# Shaping an antibody against an ACT domain-containing protein

The target is an ACT domain-containing protein from Gudongella.

Target sequence: MTKTLHAMVKNGPESLMRITGLMKRRGCEVKSLRLELDEDSSMSTLVITLGANDDEMDNIIMQMRRFQDVFQLIEKYN

Starting antibody Fv, numbered sequentially along each chain: VH: EVQLVESGGGLVQPGGSLRLSCATSGYTFTDYYIHWMRQAPGKGLEWVAGIEPEGGYASHNQRFMDRFTISVDKSTSTAYMQMNSLRAEDTAVYYCARDSLPLTGPGTDGFDVWGQGTLVTVSS VL: DIQMTQSPSSLSASVGDRVTITCRASQDISKYLNWYQQKPGKAPKLLIYYASKLQSGVPSRFSGSGSGTDYTLTISSLQPEDFATYYCQQVYIGSYTFGQGTKVEIK

Modelled complex:
């Protein structure tokens, strides 16, 4: 089962390090990960596709909301 | 048994510094965030800061970010809060607590285990 | 920051009464709200997380509900041991704001 997350992140590389650390600690299968700078807002768009069920995704979302540099976190359907 | 024990509280003069400790046991320290809360006498709870112990990511309440710094020592399973430039309004019981979100599966999203608290008194 | 406003600030009730405490957030927090009980001289105890989920070991007379900005803690039949102060907490956005507390006194 795959799930996709979208977020805006303030400190691109530093945020990515914390998020990938979270994925490692939770044993999440990362299918794809993309980070692109948005020049207009000086924030980055993050898209992650994970192998996770609904409960695992809910837990991951709760953990990511703890990061003060992660914004507009939403789940997209595949 | 999961335990958190705060220490390092005491009497300090305004402008002084103090380092609080949160010694943990009974679980894998790096699997859970640690948070600090405070409670002034007769008042409500206030979140101060939190840290992810493996990566060292710290979150701070903006009210305290300039004066209070949170850190960890993974080798002793202990979290710390360095408090500088203390003021009378910082007088409170300080608690540490574990964030209960599990590694996999369904879980809680709350602070499930708290220490007993350590009193900090800022008085001339 | 998200402001959390609890109502009432205090109440008195009899054993067996249904007690309702409300918590309003200054913006939508999507059920990322916890409830705690604190007895005098003790650390807070987690009762409810994610607005309505009961923490392990908490009696079933406690329940939570709500969505968006408005949340409720209910004690269906107040017991003498429920004398305490109750706090809501948002965990939606990083400053993890607590409500100001509701003191419940037993008549």
């Amino acid at each position: 089962m795959t799930k996709t997350l979208h977020a805006m992140v303030k400190n691109g590389p530093e945020s990515l390090m914390r998020i990938t650390g979270l994925m490692k600690r939770r044993g999440c299968e990362v299918k794809s990960l993309r980070l692109e700078l948005d020049e207009d807002s000086s924030m980055s768009t993050l898209v992650i596709t994970l192998g996770a069920n609904d409960d695992e995704m809910d837990n991951i979302i709760m953990q990511m909301r703890r990061f003060q540099d992660v914004f507009q976190l939403i789940e997209k359907y595949n | 048994e999961v335990q958190l024990v705060e220490s390092g509280g005491g009497l300090v003069q305004p402008g002084g510094s103090l380092r609080l400790s949160c010694a943990t046991s009974g679980y894998t320290f790096t699997d859970y965030y640690i948070h600090w809360m405070r409670q002034a006498p007769g008042k409500g709870l206030e979140w101060v800061a939190g840290i992810e112990p493996e990566g060292g990511y710290a979150s701070h309440n903006q009210r305290f970010m300039d004066r209070f710094t949170i850190s960890v020592d993974k080798s002793t399973s202990t979290a710390y809060m360095q408090m500088n430039s203390l003021r009378a309004e910082d007088t409170a019981v300080y608690y540490c607590a574990r964030d209960s979100l599990p590694l996999t599966g369904p879980g809680t999203d709350g602070f499930d285990v708290w220490g007993q608290g350590t009193l900090v008194t800022v008085s001339s | 920051d998200i402001q959390m406003t609890q109502s009432p600030s205090s109440l008195s009730a009899s054993v067996g009464d249904r007690v309702t405490i409300t918590c309003r957030a200054s913006q939508d927090i999507s059920k990322y709200l916890n409830w705690y009980q604190q007895k005098p001289g003790k650390a807070p105890k987690l009762l409810i997380y994610y607005a309505s989920k009961l923490q392990s070991g908490v009696p079933s007379r406690f329940s939570g509900s709500g969505s968006g900005t408005d949340y409720t803690l209910t004690i269906s039949s107040l017991q003498p041991e429920d004398f305490a102060t109750y706090y809501c907490q948002q965990v939606y956005i990083g400053s993890y704001t607590f409500g100001q507390g509701t003191k419940v006194e037993i008549k």

All structures and binding outcomes here are predicted by a model rather than measured.

## Aromatic side chains and CDR-H3

The first mutant combines H:L103G and L:Y32F (H: and L: mark the antibody's heavy and light chains; target residues have no prefix). The backbone of H:L103 hydrogen-bonds to R26, while L:Y32 rests against M62 and R65. Where does this mutant land relative to the reference, meaning the best design so far?

Below it, in the prediction. The model cannot place the antibody reliably, so there are no new contacts to interpret, and the starting design remains the reference.

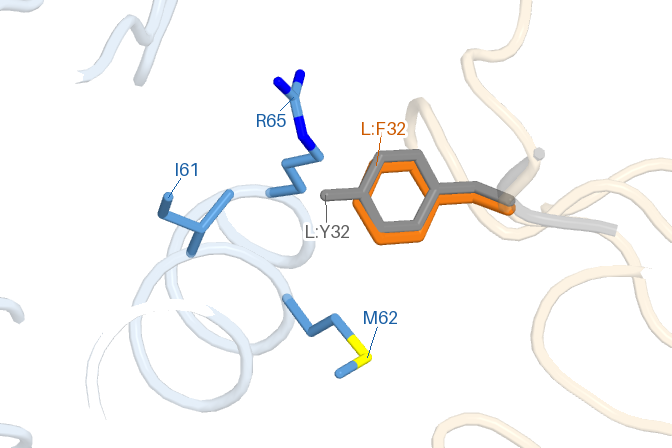
L:Y32F is overlaid on the reference pose near target I61, M62 and R65, with the old side chain gray, the new one orange and target residues blue. Only one of the repeated predictions is pictured each time, with dashes for its possible hydrogen bonds; the text goes by what most predictions agree on, which may be fewer bonds.

H:P102 grazes R26 and N59, next to the backbone bond between H:L103 and R26. Does predicted binding rise after H:P102W and H:L103Y?

No, it falls, and the binding mode becomes uncertain. Two adjacent bulky rings may be hard for CDR-H3 to accommodate, especially without proline to restrain its shape.

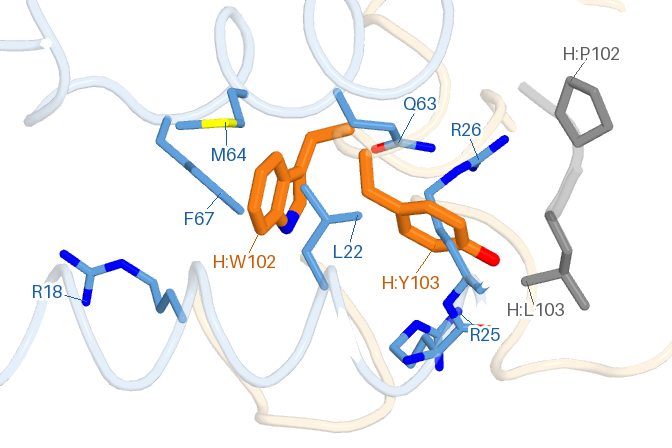
H:P102W and H:L103Y are overlaid on the reference pose, near target residues including R25, R26 and Q63.

H:Y32 has no consistent target partner, whereas L:Y32 meets M62 and R65. Is the antibody weaker or stronger with H:Y32K and L:Y32W?

Weaker, the model predicts, with no trustworthy complex to inspect. Both phenylalanine and tryptophan at L:32 now appear in losing mutants, hinting that an aromatic ring alone is insufficient, though neither is tested by itself.

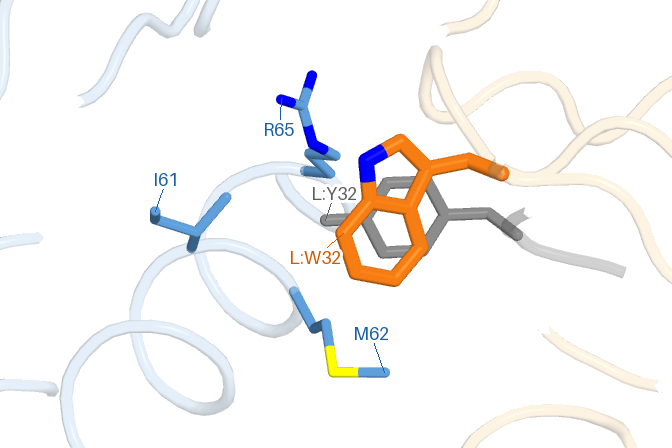
L:Y32W is shown with target I61, M62 and R65.

H:Y57 lies against R18 and F67 and hydrogen-bonds to the Q68 backbone. H:L101 nestles among N59, M62, Q63 and R66 on a target helix. Do H:Y57F and H:L101I leave binding unchanged?

No, predicted binding goes down, and the antibody's placement is unclear. Even conservative replacements can matter: phenylalanine lacks tyrosine's hydrogen-bonding hydroxyl, and isoleucine branches closer to the backbone than leucine. Either difference could be responsible.

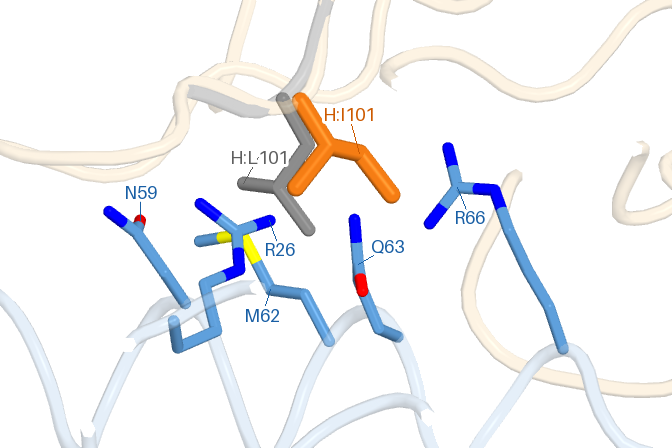
H:L101I is shown with target R26, N59, M62, Q63 and R66.

## Around the target's arginines

H:E52 forms a salt bridge with R25, while H:T30 makes no lasting contact. What do H:T30S and H:E52K do to binding?

It is predicted to weaken, and no dependable arrangement emerges. The charge reversal is the likelier cause, since it would put a positive lysine opposite a positive arginine.

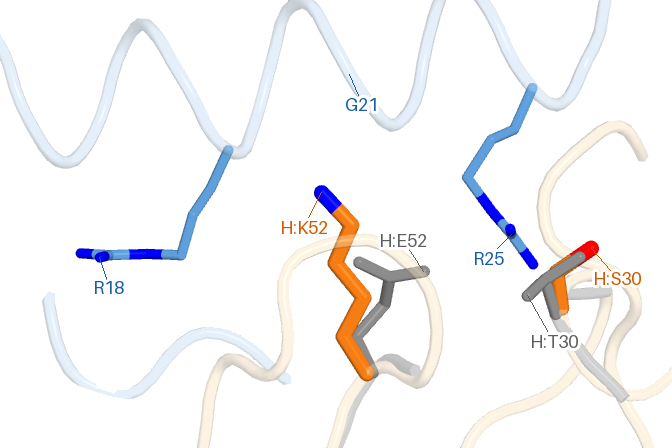
H:E52K and H:T30S are overlaid on the reference pose beside target R18, G21 and R25.

H:L101 covers the helix from N59 to R66, and L:Y92 leans on R65. True or false: H:L101I with L:Y92L strengthens binding?

False; modelled binding gets weaker. The geometry is unresolved, but leucine would remove a flat aromatic face, a surface well suited to arginine's planar charged group.

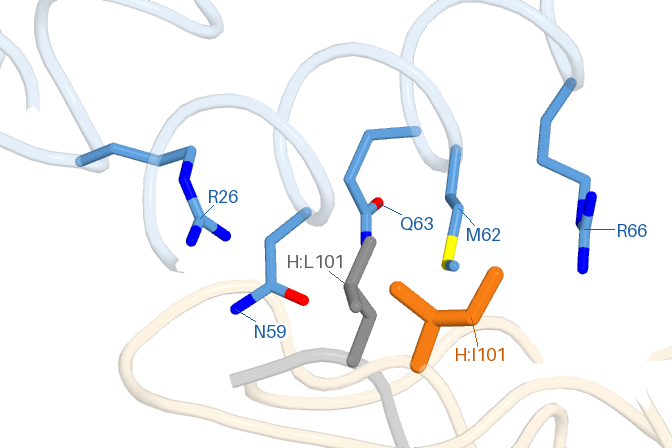
H:L101I appears among target R26, N59, M62, Q63 and R66.

H:Y33 sits against R66, and H:P102 lightly brushes R26 and N59. Where does a mutant with H:Y33H and H:P102D land relative to the reference?

Below it, with no reliable predicted complex. An acid near R26 sounds attractive, but any benefit may be outweighed by a looser loop or a smaller ring beside R66.

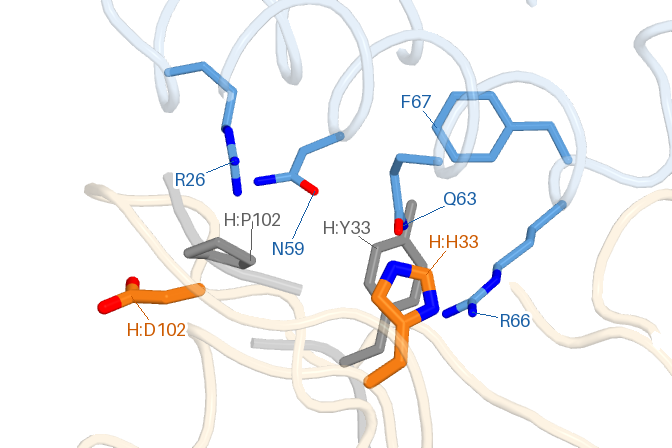
H:Y33H and H:P102D are shown with target R26, N59, Q63, R66 and F67.

H:G107 only skims N59, on the helix that H:L101 also touches. Does binding rise after H:L101I and H:G107Q?

No, it is computed to fall, again without a convincing placement. The loop may need glycine's backbone freedom. H:L101I is also suspect, having lost with three different partners. No replacement so far is carried forward.

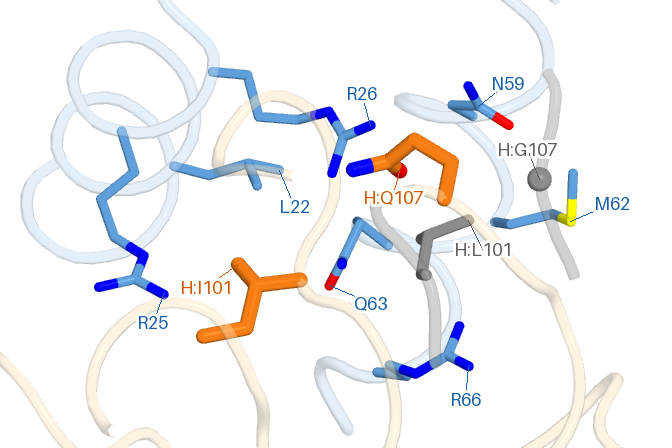
H:L101I and H:G107Q are overlaid on the reference pose, near target residues including N59, M62, Q63 and R66.

## CDR-H3 and CDR-L3

Neither H:P106 nor L:I93 keeps a regular contact with the target. Is the antibody weaker or stronger with H:P106L and L:I93W?

Stronger, by prediction, and this mutant becomes the reference. H:L106 reaches D55, E56 and N59, and the neighbouring H:G107 backbone gains a hydrogen bond to N59. L:W93 lies against Q68 and F71 and hydrogen-bonds to the V70 backbone.

Tryptophan plausibly suits this target loop because it offers both a broad ring and a hydrogen-bond donor. Both positions gain contacts, however, so neither can claim the improvement alone.

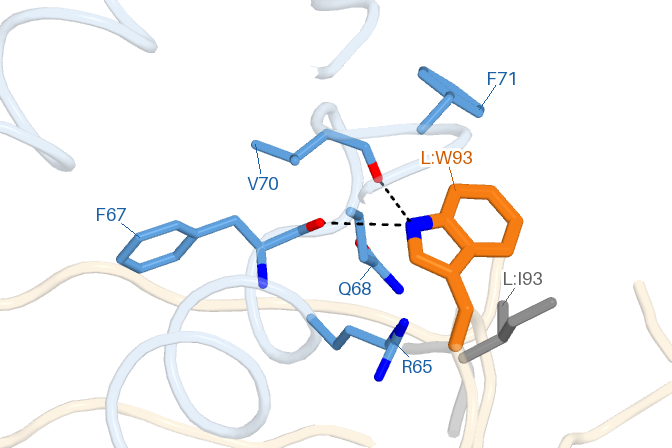
L:I93W is shown with target R65, F67, Q68, V70 and F71.

In this reference, H:L101 contacts M62, Q63 and R66, and its backbone hydrogen-bonds to Q63. L:S95 just reaches Q68. Do H:L101T and L:S95L leave binding unchanged?

No, predicted binding drops sharply, and the model cannot settle on a complex. Threonine, like isoleucine, branches right beside the backbone, so leucine's shape may matter at H:101. Added bulk at L:95 could also contribute.

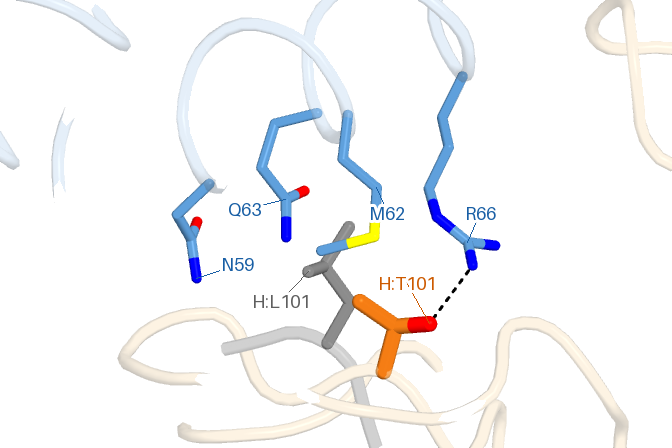
H:L101T is shown with target N59, M62, Q63 and R66.

H:S59 touches Q68, and H:D99 forms a salt bridge with R66. What consequence do H:S59L and H:D99S have for binding?

It becomes much weaker in the model, with no credible pose, so the reference stays. Serine cannot balance the charge of R66 as aspartate does, and leucine might crowd Q68.

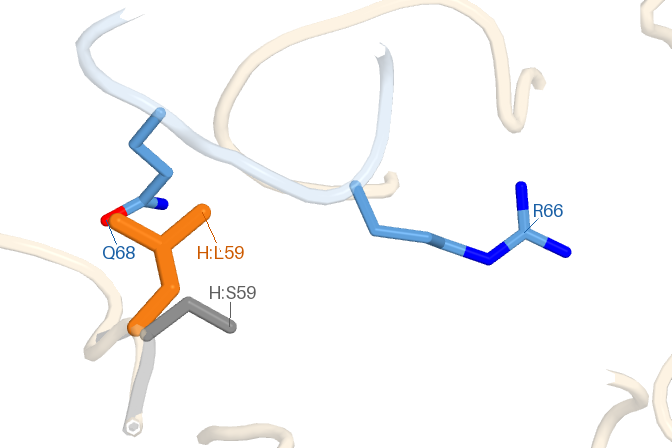
H:S59L is overlaid on the reference pose beside target R66 and Q68.

The H:P102 backbone now hydrogen-bonds to Q63, while L:V91 makes only glancing contact with R66. True or false: H:P102H with L:V91M strengthens binding?

True; predicted binding improves greatly, and both replacements enter the reference. L:M91 settles against R66, and the H:H102 backbone bonds to R26. The gain comes despite losing the H:L101 backbone bond to Q63 and the L:Y32 contact with M62.

Methionine's longer, flexible side chain probably fills space that valine cannot reach. Histidine may let CDR-H3 adjust, though simply removing proline is no guarantee, given the earlier tryptophan and aspartate mutants. The two contributions cannot be separated.

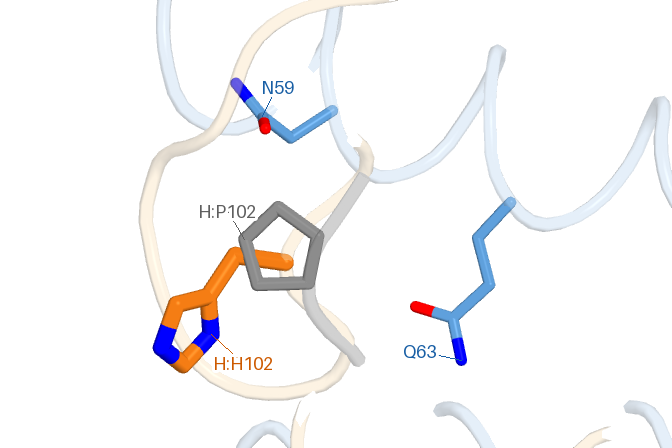
H:P102H is shown with target N59 and Q63.

H:H102 holds R26 through its backbone, and L:S95 still sits at the fringe of Q68. Where do H:P102's successor and this serine leave the design, relative to the reference, after H:H102D and L:S95H?

Far below it, in the prediction, and both are discarded. The H:D102 backbone bonds to N59 instead, and L:H95 finds no stable partner. H:T104 loses R25, and H:L106 and H:G107 lose N59. New backbone bonds from H:L103 to Q63 and H:G105 to N59, plus a restored L:Y32 contact with M62, do not compensate. This reshuffling suggests that CDR-H3 shifts into a less favorable position.

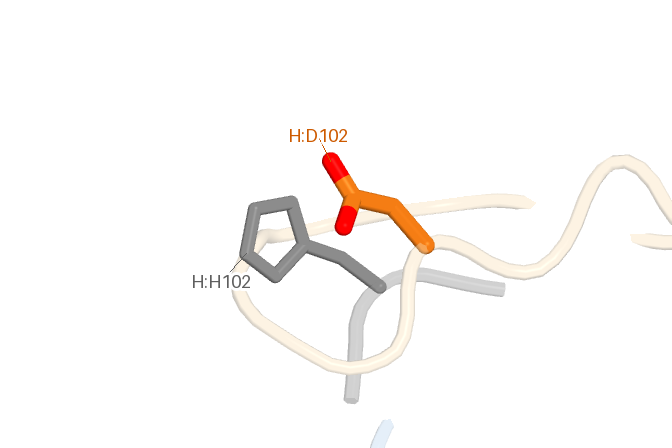
H:H102D is shown with no target residue close enough to draw.

## CDR-H2 and its neighbouring loops

H:E52 pairs with the charge of R25, and L:Y96 rests on R66. Does binding rise after H:E52D and L:Y96F?

Yes, it is predicted to rise, making this the new reference. H:D52 keeps the salt bridge, L:F96 keeps its R66 contact, and H:L103 now touches R25 too. Together with the earlier lysine mutant, this suggests that negative charge matters at H:52, while the hydroxyl at L:96 appears dispensable. Such similar contacts do not fully explain the gain.

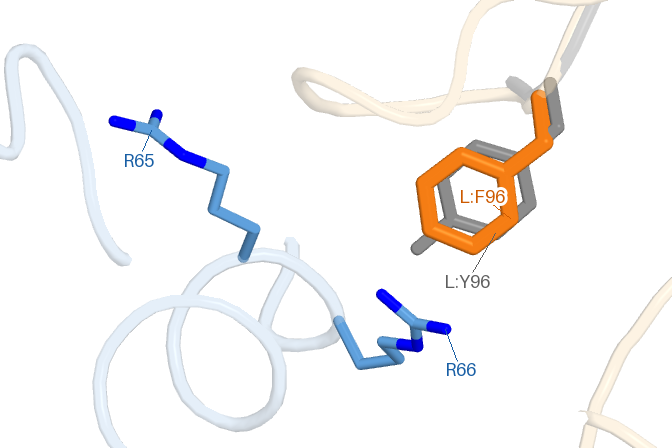
L:Y96F is shown with target R65 and R66.

H:Y57 spans R18 and F67 and bonds to the Q68 backbone, while H:L106 lies along D55, E56 and N59. Is the antibody weaker or stronger with H:Y57L and H:L106R?

Much weaker, the model predicts, so neither replacement is kept. H:R106 forms a salt bridge with D55, but H:L57 touches M17 and R18, giving up F67 and Q68. Elsewhere, H:T30 and H:E54 lose R25, and H:Y33 lets go of R66.

Other contacts appear, including hydrogen bonds from the H:A58 backbone to R18 and from L:W93 to the F67 backbone. They probably cannot make up for the missing tyrosine, a reading consistent with the H:Y57F mutant, although neither isolates that position.

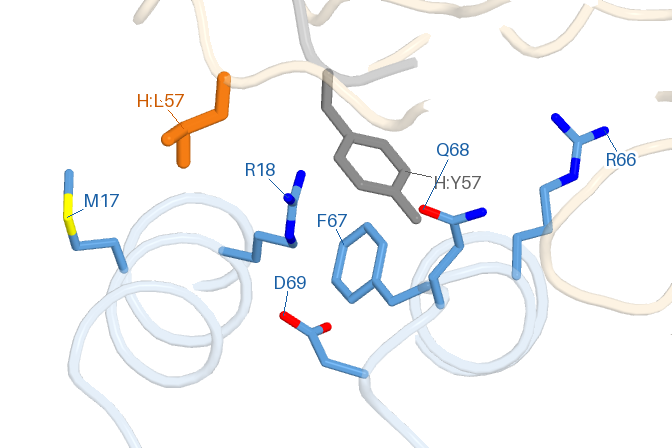
H:Y57L is shown with target M17, R18, R66, F67, Q68 and D69.

## The whole interface

The best design overall carries H:E52D, H:P102H, H:P106L, L:V91M, L:I93W and L:Y96F. It is predicted to bind far better than the starting antibody, with a confidently modelled interface.

Final sequence: VH: EVQLVESGGGLVQPGGSLRLSCATSGYTFTDYYIHWMRQAPGKGLEWVAGIDPEGGYASHNQRFMDRFTISVDKSTSTAYMQMNSLRAEDTAVYYCARDSLHLTGLGTDGFDVWGQGTLVTVSS VL: DIQMTQSPSSLSASVGDRVTITCRASQDISKYLNWYQQKPGKAPKLLIYYASKLQSGVPSRFSGSGSGTDYTLTISSLQPEDFATYYCQQMYWGSFTFGQGTKVEIK

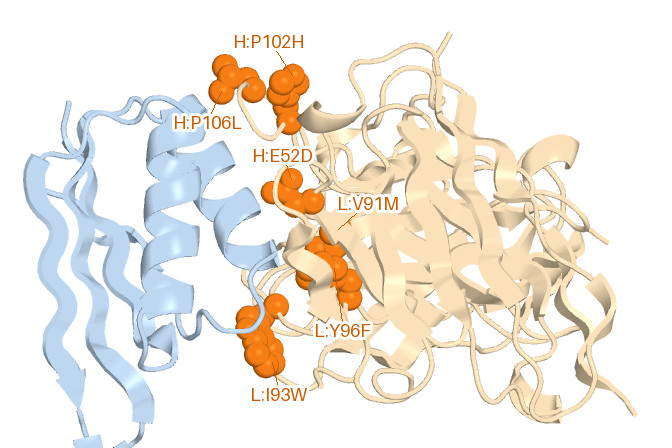
The final complex is shown with the target pale blue, the antibody pale orange and side chains that differ from the start as orange spheres.

The predictions favor surrounding the target's arginines with acids and broad or nonpolar side chains. R66 takes salt bridges from H:D99 and H:D109 and is enclosed by H:Y33, H:L101, L:M91 and L:F96. R25 pairs with an acid at H:52, and R65 lies against L:Y32 and L:Y92.

On the target loop from F67 to F71, they favor aromatic side chains that can hydrogen-bond, H:Y57 and L:W93, with small serines retained at H:59 and L:95. CDR-H3 grips R26 and N59 largely through its backbone, and does best with histidine at H:102, leucine at H:106 and its glycines intact.

Because every mutant pairs two replacements, the warnings are tentative. The predictions argue against removing or reversing the acids facing R25 and R66, putting isoleucine or threonine at H:101, placing aspartate at H:102, or giving up the tyrosine at H:57.